# Reviewing a nanobody design against a NIPSNAP domain-containing protein

Target, a NIPSNAP domain-containing protein from Alphaproteobacteria: MIYEVKGRLVAERAREFLDKLSDGSIEAQQPDGREIVASMWRARIGYDGIARWTETCFCPTPLAHERETVLEHFFSELETVEADQHRTYSGAPLMEHLAFLNVDTRTVA

Starting nanobody (VHH): QVQLQESGGGLVQAGGSLRLSCAASGSISSDQNTGWYRQAPGKEREFVAAIYVNGTTVYADSVKGRFTISRDNAKNTVYLQMNSLKPEDTAVYYCAVRPPGRLGGAYWGQGTQVTVSS

This is the structural model for those sequences.
């Protein structure tokens, strides 16, 4: 089952999101963690702050668990629609944009 | 080794405009994603705007509609046009480049001061 997904990135949580996508904590989540991480690597974000991707799942309600445990913390206005095929969206690669947003804190004397 | 040189900072009255430049030396500037950041004293460095290799631009909410990022590939230079400046925009502005397809490996400039007086 393929789903079209879109959501507004919560920019203030971008650092947390990138850290969790990179340190294995989301990936280790069962049953869906690996697919969540893979999906974020496919996602694109536009100038409007909306991220868009498609996601493949074998389970009848996989996005309900993903939304509740991960996606709703990092995105608002989430929408999911069944789709016949994968799509490629325009915009910036989401993971690269999260890296731009995740800047080391420095104290200026 | 890539060197980034910011220029165009200075003192300006509120409502004024400045254009910052980020010039890259070496061979990698046309294949890099470029971002602008700023840091006020005692605050965390924050994202301002980025231009991606594919031409996509993304802006922080605080600067949308006032700032425009652009690129001149012939000069290996990325610009930040800053209009309708506010005292809250006062900061050291940094440019950074990142290789596409990677999360790490950013190269940073030394920064340029922008001061907006009321």
């Amino acid at each position: 089952m393929i789903y079209e997904v879109k959501g507004r990135l919560v920019a203030e949580r971008a650092r947390e999101f990138l850290d969790k996508l990179s340190d294995g904590s989301i990936e280790a989540q069962q049953p869906d963690g690996r697919e969540i991480v893979a999906s974020m690597w496919r996602a694109r974000i536009g100038y409007d702050g909306i991220a868009r991707w498609t996601e493949t799942c074998f389970c009848p309600t996989p996005l309900a668990h993903e939304r509740e445990t991960v996606l709703e913390h990092f995105f608002s206005e989430l929408e999911t629609v069944e789709a016949d095929q994968h799509r490629t969206y325009s915009g910036a690669p989401l993971m690269e944009h999260l890296a731009f947003l995740n800047v080391d804190t420095r104290t200026v004397a | 080794q890539v060197q980034l040189q910011e220029s165009g900072g200075g003192l300006v009255q509120a409502g004024g405009s400045l254009r910052l430049s980020c010039a890259a030396s070496g061979s990698i500037s046309s294949d890099q994603n470029t971002g602008w950041y700023r840091q006020a004293p005692g605050k965390e460095r924050e994202f301002v705007a980025a231009i991606y290799v594919n031409g996509t631009t993304v802006y922080a909410d605080s600067v949308k509609g006032r700032f425009t990022i652009s690129r001149d590939n012939a000069k290996n230079t990325v610009y930040l046009q800053m209009n309708s400046l506010k005292p809250e925009d006062t900061a050291v502005y940094y440019c950074a480049v990142r290789p596409p397809g990677r999360l790490g490996g950013a190269y940073w400039g030394q920064g340029t001061q922008v001061t907006v007086s009321s």

Residues are numbered sequentially along each chain, without an antibody numbering scheme. All structures and binding outcomes here come from computation, not experiment.

The site centres on the target's helical stretch from M95 to L101, with W41 nearby. It also takes in the strand and loop from R44 to D48, the G91–P93 loop and the C-terminal tail. At the start, binder residues N33, Y37, F47, A50, Y52 and R98 gather around target F100, while the binder's CDR2 meets target G91, A92 and H97. Each round is compared with the working design, the best one up to that point.

## Round 1: L103→Y

The L103→Y variant is predicted to bind more weakly than the working design. Binder L103, in CDR3, rests against target W41, M95, E96 and A99, a largely nonpolar patch. With tyrosine there, no reliable pose emerges. A rigid ring with a polar tip may fit this patch less well than leucine, which stays.

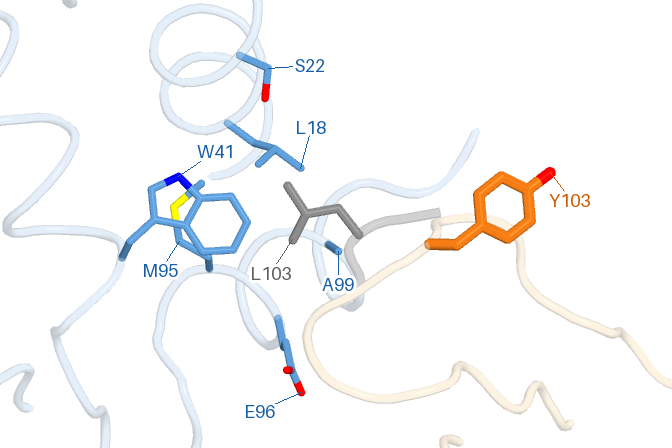
L103→Y laid onto the earlier pose near target W41, M95, E96 and A99, with the old side chain gray, the new one orange and target residues blue. Here and below, any dashes link polar atoms that lie close in one sampled model; the description keeps to bonds found in a majority of the models.

## Round 2: G35→S and L103→M

When G35→S and L103→M are applied, the modelled interaction weakens sharply. Binder G35, in CDR1, only grazes target F100, and serine adds a side chain there. Methionine keeps position 103 hydrophobic but loses leucine's branched shape. The variant cannot be placed with confidence, and either replacement could be responsible. Both are dropped.

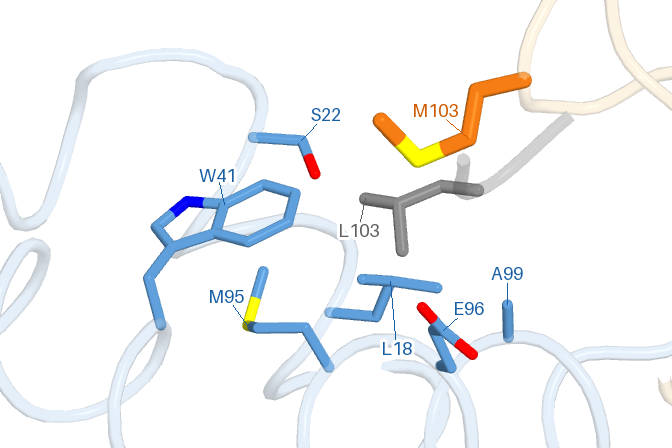
L103→M laid onto the earlier pose, beside target L18, S22, W41, M95, E96 and A99.

## Round 3: N33→S

Introduce N33→S and the result is a large decline in predicted binding. Binder N33, in CDR1, hydrogen-bonds to target E96 and lies against target F100. Serine is also polar, but probably too short to serve both partners, and the variant has no dependable pose. Asparagine is kept.

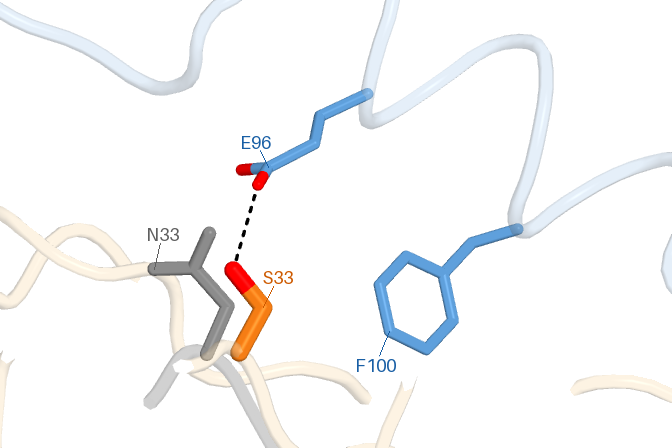
N33→S with target E96 and F100.

## Round 4: V58→L and G105→L

For V58→L together with G105→L, the computed outcome is positive for binding. In the binder's CDR2, valine at 58 contacts only target H97, whereas the longer leucine also reaches target I45 and G46. In CDR3, glycine at 105 has no consistent partner, and leucine just brushes target T107.

Both replacements add nonpolar surface at the edges of the site. The contacts change more at 58, but the gain belongs to the pair, and both enter the working design.

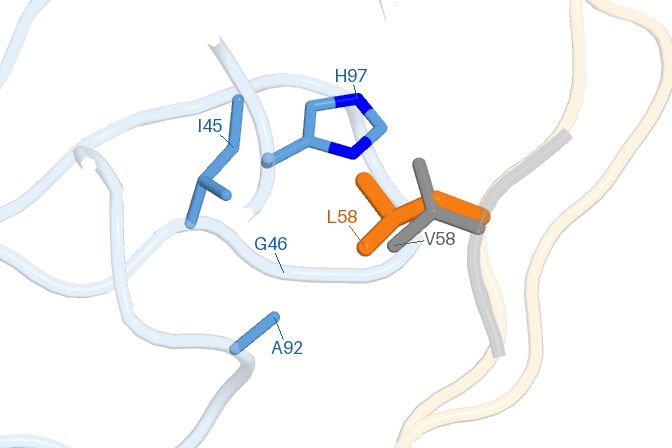
V58→L with target I45, G46, A92 and H97.

## Round 5: D31→I

With D31→I, predicted binding stays about level with the working design. Neither side chain at this binder CDR1 position holds a contact with the target, which probably explains why exchanging a charge for a hydrophobic group matters so little. D31 remains.

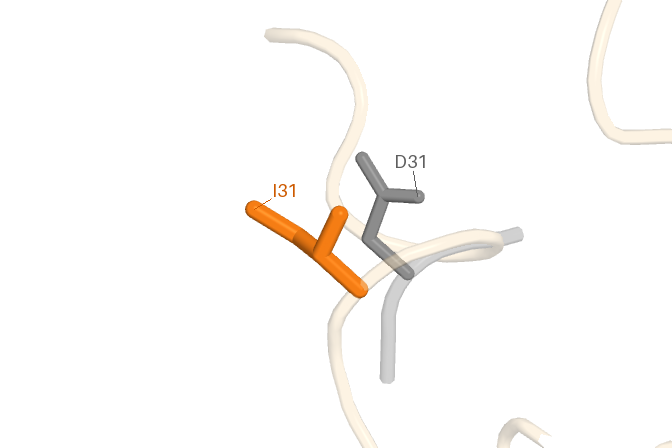
D31→I, with no target residue close enough to draw.

## Round 6: N33→Y and P100→T

N33→Y and P100→T in the binder are expected to lower affinity greatly. Tyrosine puts a bulky ring where asparagine meets target E96 and F100. Threonine replaces a CDR3 proline that only skims target E96. No trustworthy pose results. The sensitivity of position 33 in round 3 makes tyrosine a suspect, but threonine is not tested alone. Neither is kept.

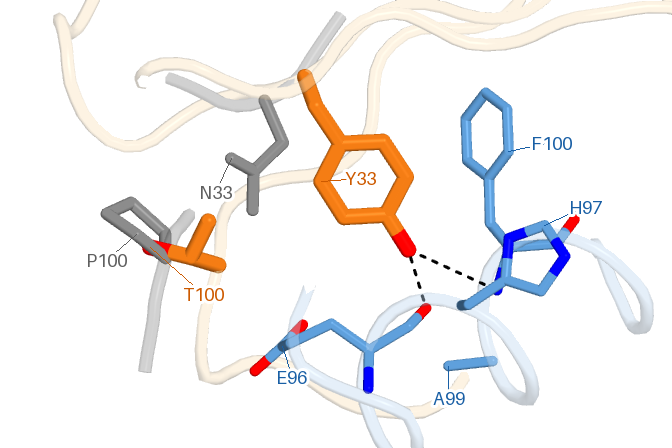
N33→Y and P100→T with target E96, H97, A99 and F100.

## Round 7: N33→S and L105→Y

The variant carrying N33→S and L105→Y is a far weaker binder in the prediction. It gives up the asparagine's contacts with target E96 and F100, swaps the leucine near target T107 for an aromatic ring, and cannot be positioned reliably. N33→S alone already causes a large drop, so this says little about tyrosine at 105. The working design is unchanged.

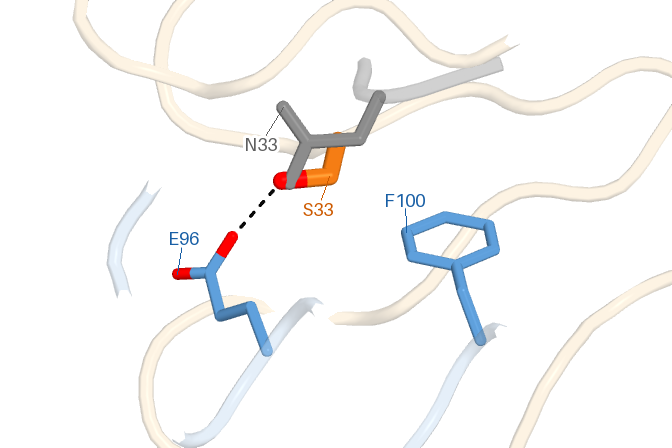
N33→S beside target E96 and F100.

## Round 8: R98→M

When R98→M is applied, predicted binding holds roughly steady. Binder R98, in CDR3, hydrogen-bonds to the backbone of target A99 and lies along target A99 and F100. Methionine loses the bond, keeps that packing and adds contact with target E96. Elsewhere, binder R45 parts from target V103.

A long side chain covering the helix may matter more here than the charge. With no gain, R98 stays.

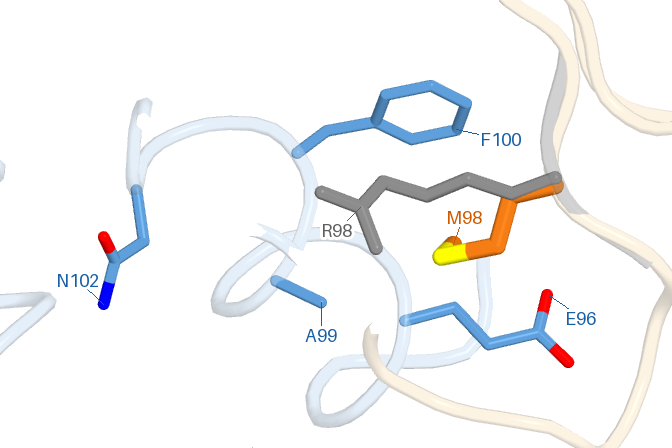
R98→M with target E96, A99, F100 and N102.

## Round 9: L103→K

Introduce L103→K and modelled binding declines. The binder's leucine sits against target W41, M95 and E96, while lysine keeps no stable contact, even with the oppositely charged E96 nearby. Binder R45 also loses target V103. Taken with the tyrosine result, this suggests that the patch prefers a compact, nonpolar side chain. L103 is retained.

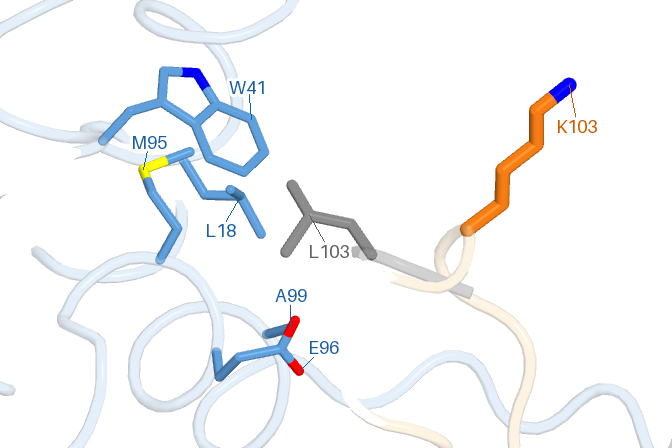
L103→K with target L18, W41, M95, E96 and A99.

## Round 10: P100→E

For P100→E, the computed effect on binding is favorable. The binder's proline has only a glancing contact with target E96, whereas glutamate packs against it. Meanwhile, binder L58 gains target A92 and loses target I45.

The replacement brings two negative charges close together, which would ordinarily be a cost. Added packing or a less constrained CDR3 backbone might outweigh it, but the contacts do not settle the matter. E100 joins the working design.

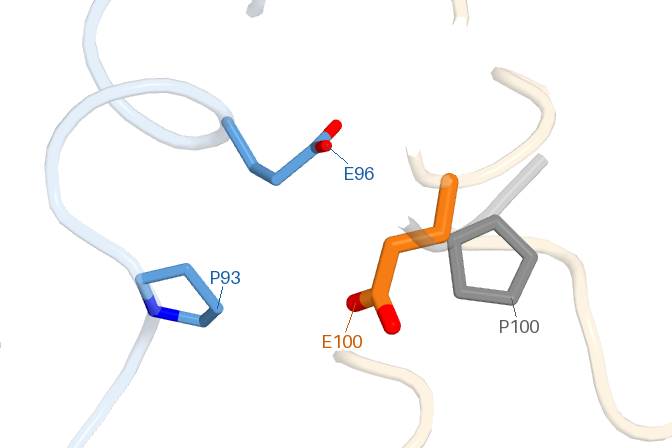
P100→E with target P93 and E96.

## Round 11: T57→A

With T57→A, predicted binding improves over the working design. Threonine and alanine at this binder CDR2 position both make only marginal contact with target Y47, so the contacts do not explain the gain. Removing a β-branched side chain could let the segment next to binder L58 settle differently. A57 is carried forward.

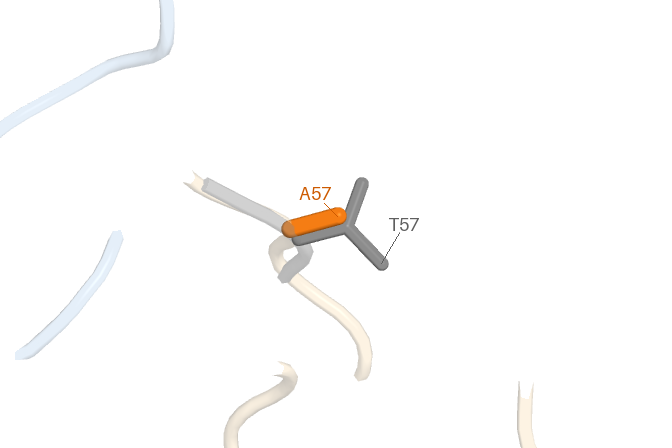
T57→A, with no target residue within drawing range.

## Round 12: N54→L and L105→Q

N54→L and L105→Q together are expected to cut affinity substantially. Binder N54, in CDR2, hydrogen-bonds to the backbone of target G91. A leucine side chain cannot do so, and it merely grazes target R44. Binder L105 by now rests on target V108, and glutamine finds no lasting partner there.

Binder L58 also loses target A92, and binder K64 loses its hydrogen bond to the backbone of target Y47. Each replacement removes a contact suited to the original chemistry, so their shares cannot be separated. Both are discarded.

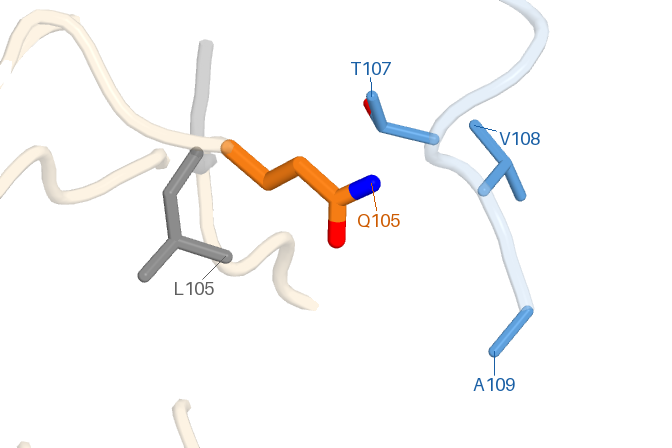
L105→Q with target T107, V108 and A109.

## Round 13: P99→K

The P99→K variant is predicted to be a weaker binder than the working design. Either residue at this binder CDR3 position scarcely reaches target E96. The losses appear nearby: binder R98 no longer hydrogen-bonds to the backbone of target A99, and binder L103 slips off that same residue. Proline may hold the loop in a shape that presents these side chains, and it stays.

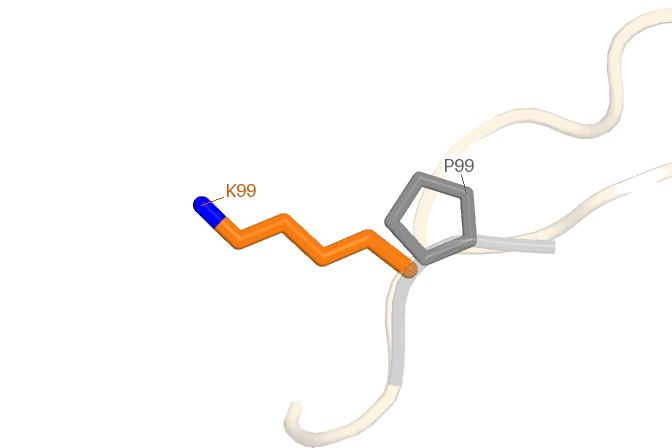
P99→K, with no target residue near enough to show.

## Round 14: I28→T

When I28→T is applied, computed binding is essentially unchanged. Neither isoleucine nor the more polar threonine engages the target consistently. Like position 31, this part of the binder's CDR1 appears to lie outside the interface. I28 remains.

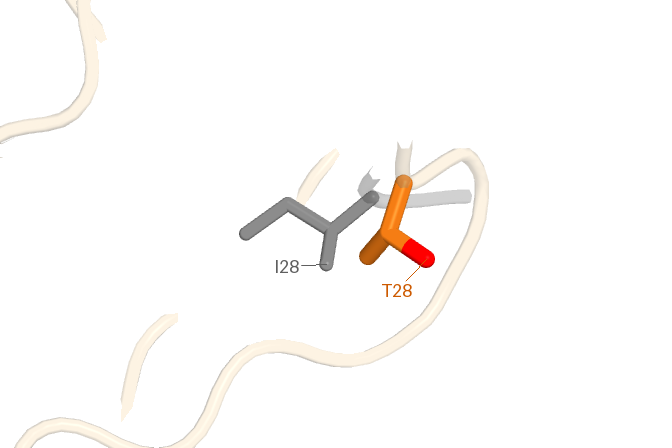
I28→T, with no target residue close enough to appear.

## Round 15: P99→R

Introduce P99→R and predicted binding falls. Like the proline it replaces, arginine makes only slight contact with target E96, and binder R98 again loses its bond to the backbone of target A99. Lysine and arginine share this loss, which supports a structural role for the proline. P99 is kept.

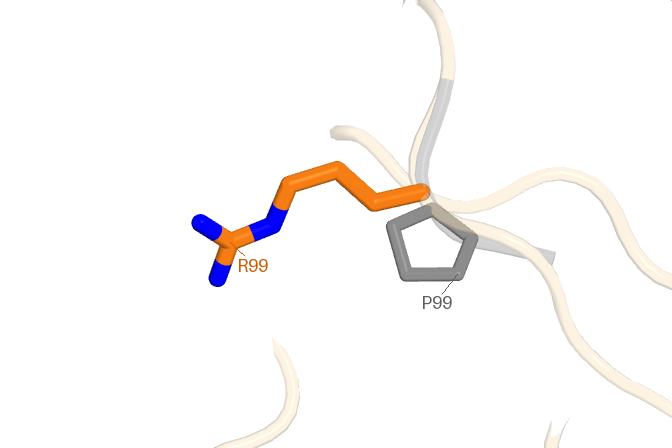
P99→R, with no target residue in drawing range.

## Round 16: G35→R and L105→F

For G35→R with L105→F, the computed outcome is strongly negative for binding. Arginine adds a long, charged side chain where the binder's glycine just meets target F100, and phenylalanine replaces the leucine on target V108. No reliable pose is found.

Crowding around target F100 would fit both this result and the one with serine at 35, but neither replacement at 35 is tested alone. The pair is dropped.

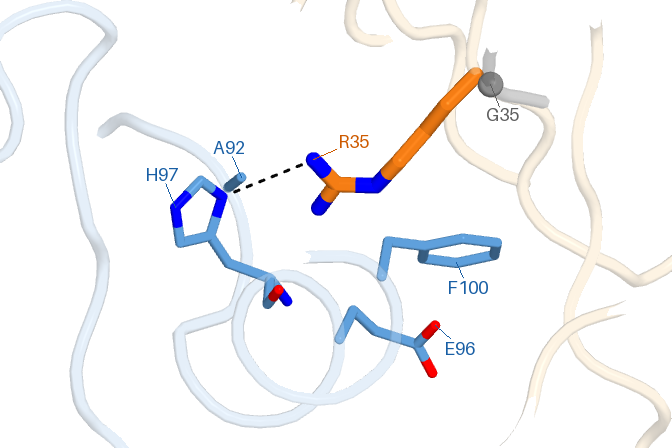
G35→R with target A92, E96, H97 and F100.

## The final design

The best design overall is the one from round 11: QVQLQESGGGLVQAGGSLRLSCAASGSISSDQNTGWYRQAPGKEREFVAAIYVNGTALYADSVKGRFTISRDNAKNTVYLQMNSLKPEDTAVYYCAVRPEGRLGLAYWGQGTQVTVSS

It carries T57→A, V58→L, P100→E and G105→L. It is predicted to bind far better than the starting nanobody, and its interface is modelled with confidence.

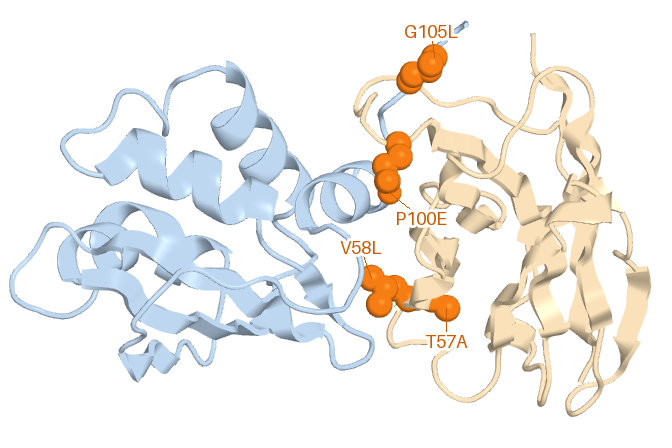
The whole final complex, with the target pale blue, the binder pale orange and side chains that differ from the start as orange spheres.

## What this target wants from a binder

The predictions favor close packing around target F100, supplied by binder N33, Y37, F47, A50, Y52 and R98. Binder Y37 also hydrogen-bonds to that residue's backbone, and binder Y52 to target H97. Most of this core is never varied, so its importance is inferred from contacts. Asparagine is favored at binder 33, although the final model shows only its packing on target F100, without the initial bond to target E96.

In the binder's CDR3, the predictions favor leucine at 103 against target W41, M95, E96 and A99, proline at 99, and glutamate over proline at 100. Either arginine or methionine serves at 98. At the edges, the favored binder has alanine at 57, leucine at 58 against target G46, A92 and H97, and leucine at 105 against target V108. Binder N54 and K64 provide hydrogen bonds to the target backbone at G91 and Y47.

The predictions argue against serine at binder 33, tyrosine or lysine at 103, and lysine or arginine at 99. Enlarging binder G35 or replacing N54 or L105 also looks risky, though that evidence comes only from paired replacements. The replacements tried at binder 28 and 31 make little predicted difference.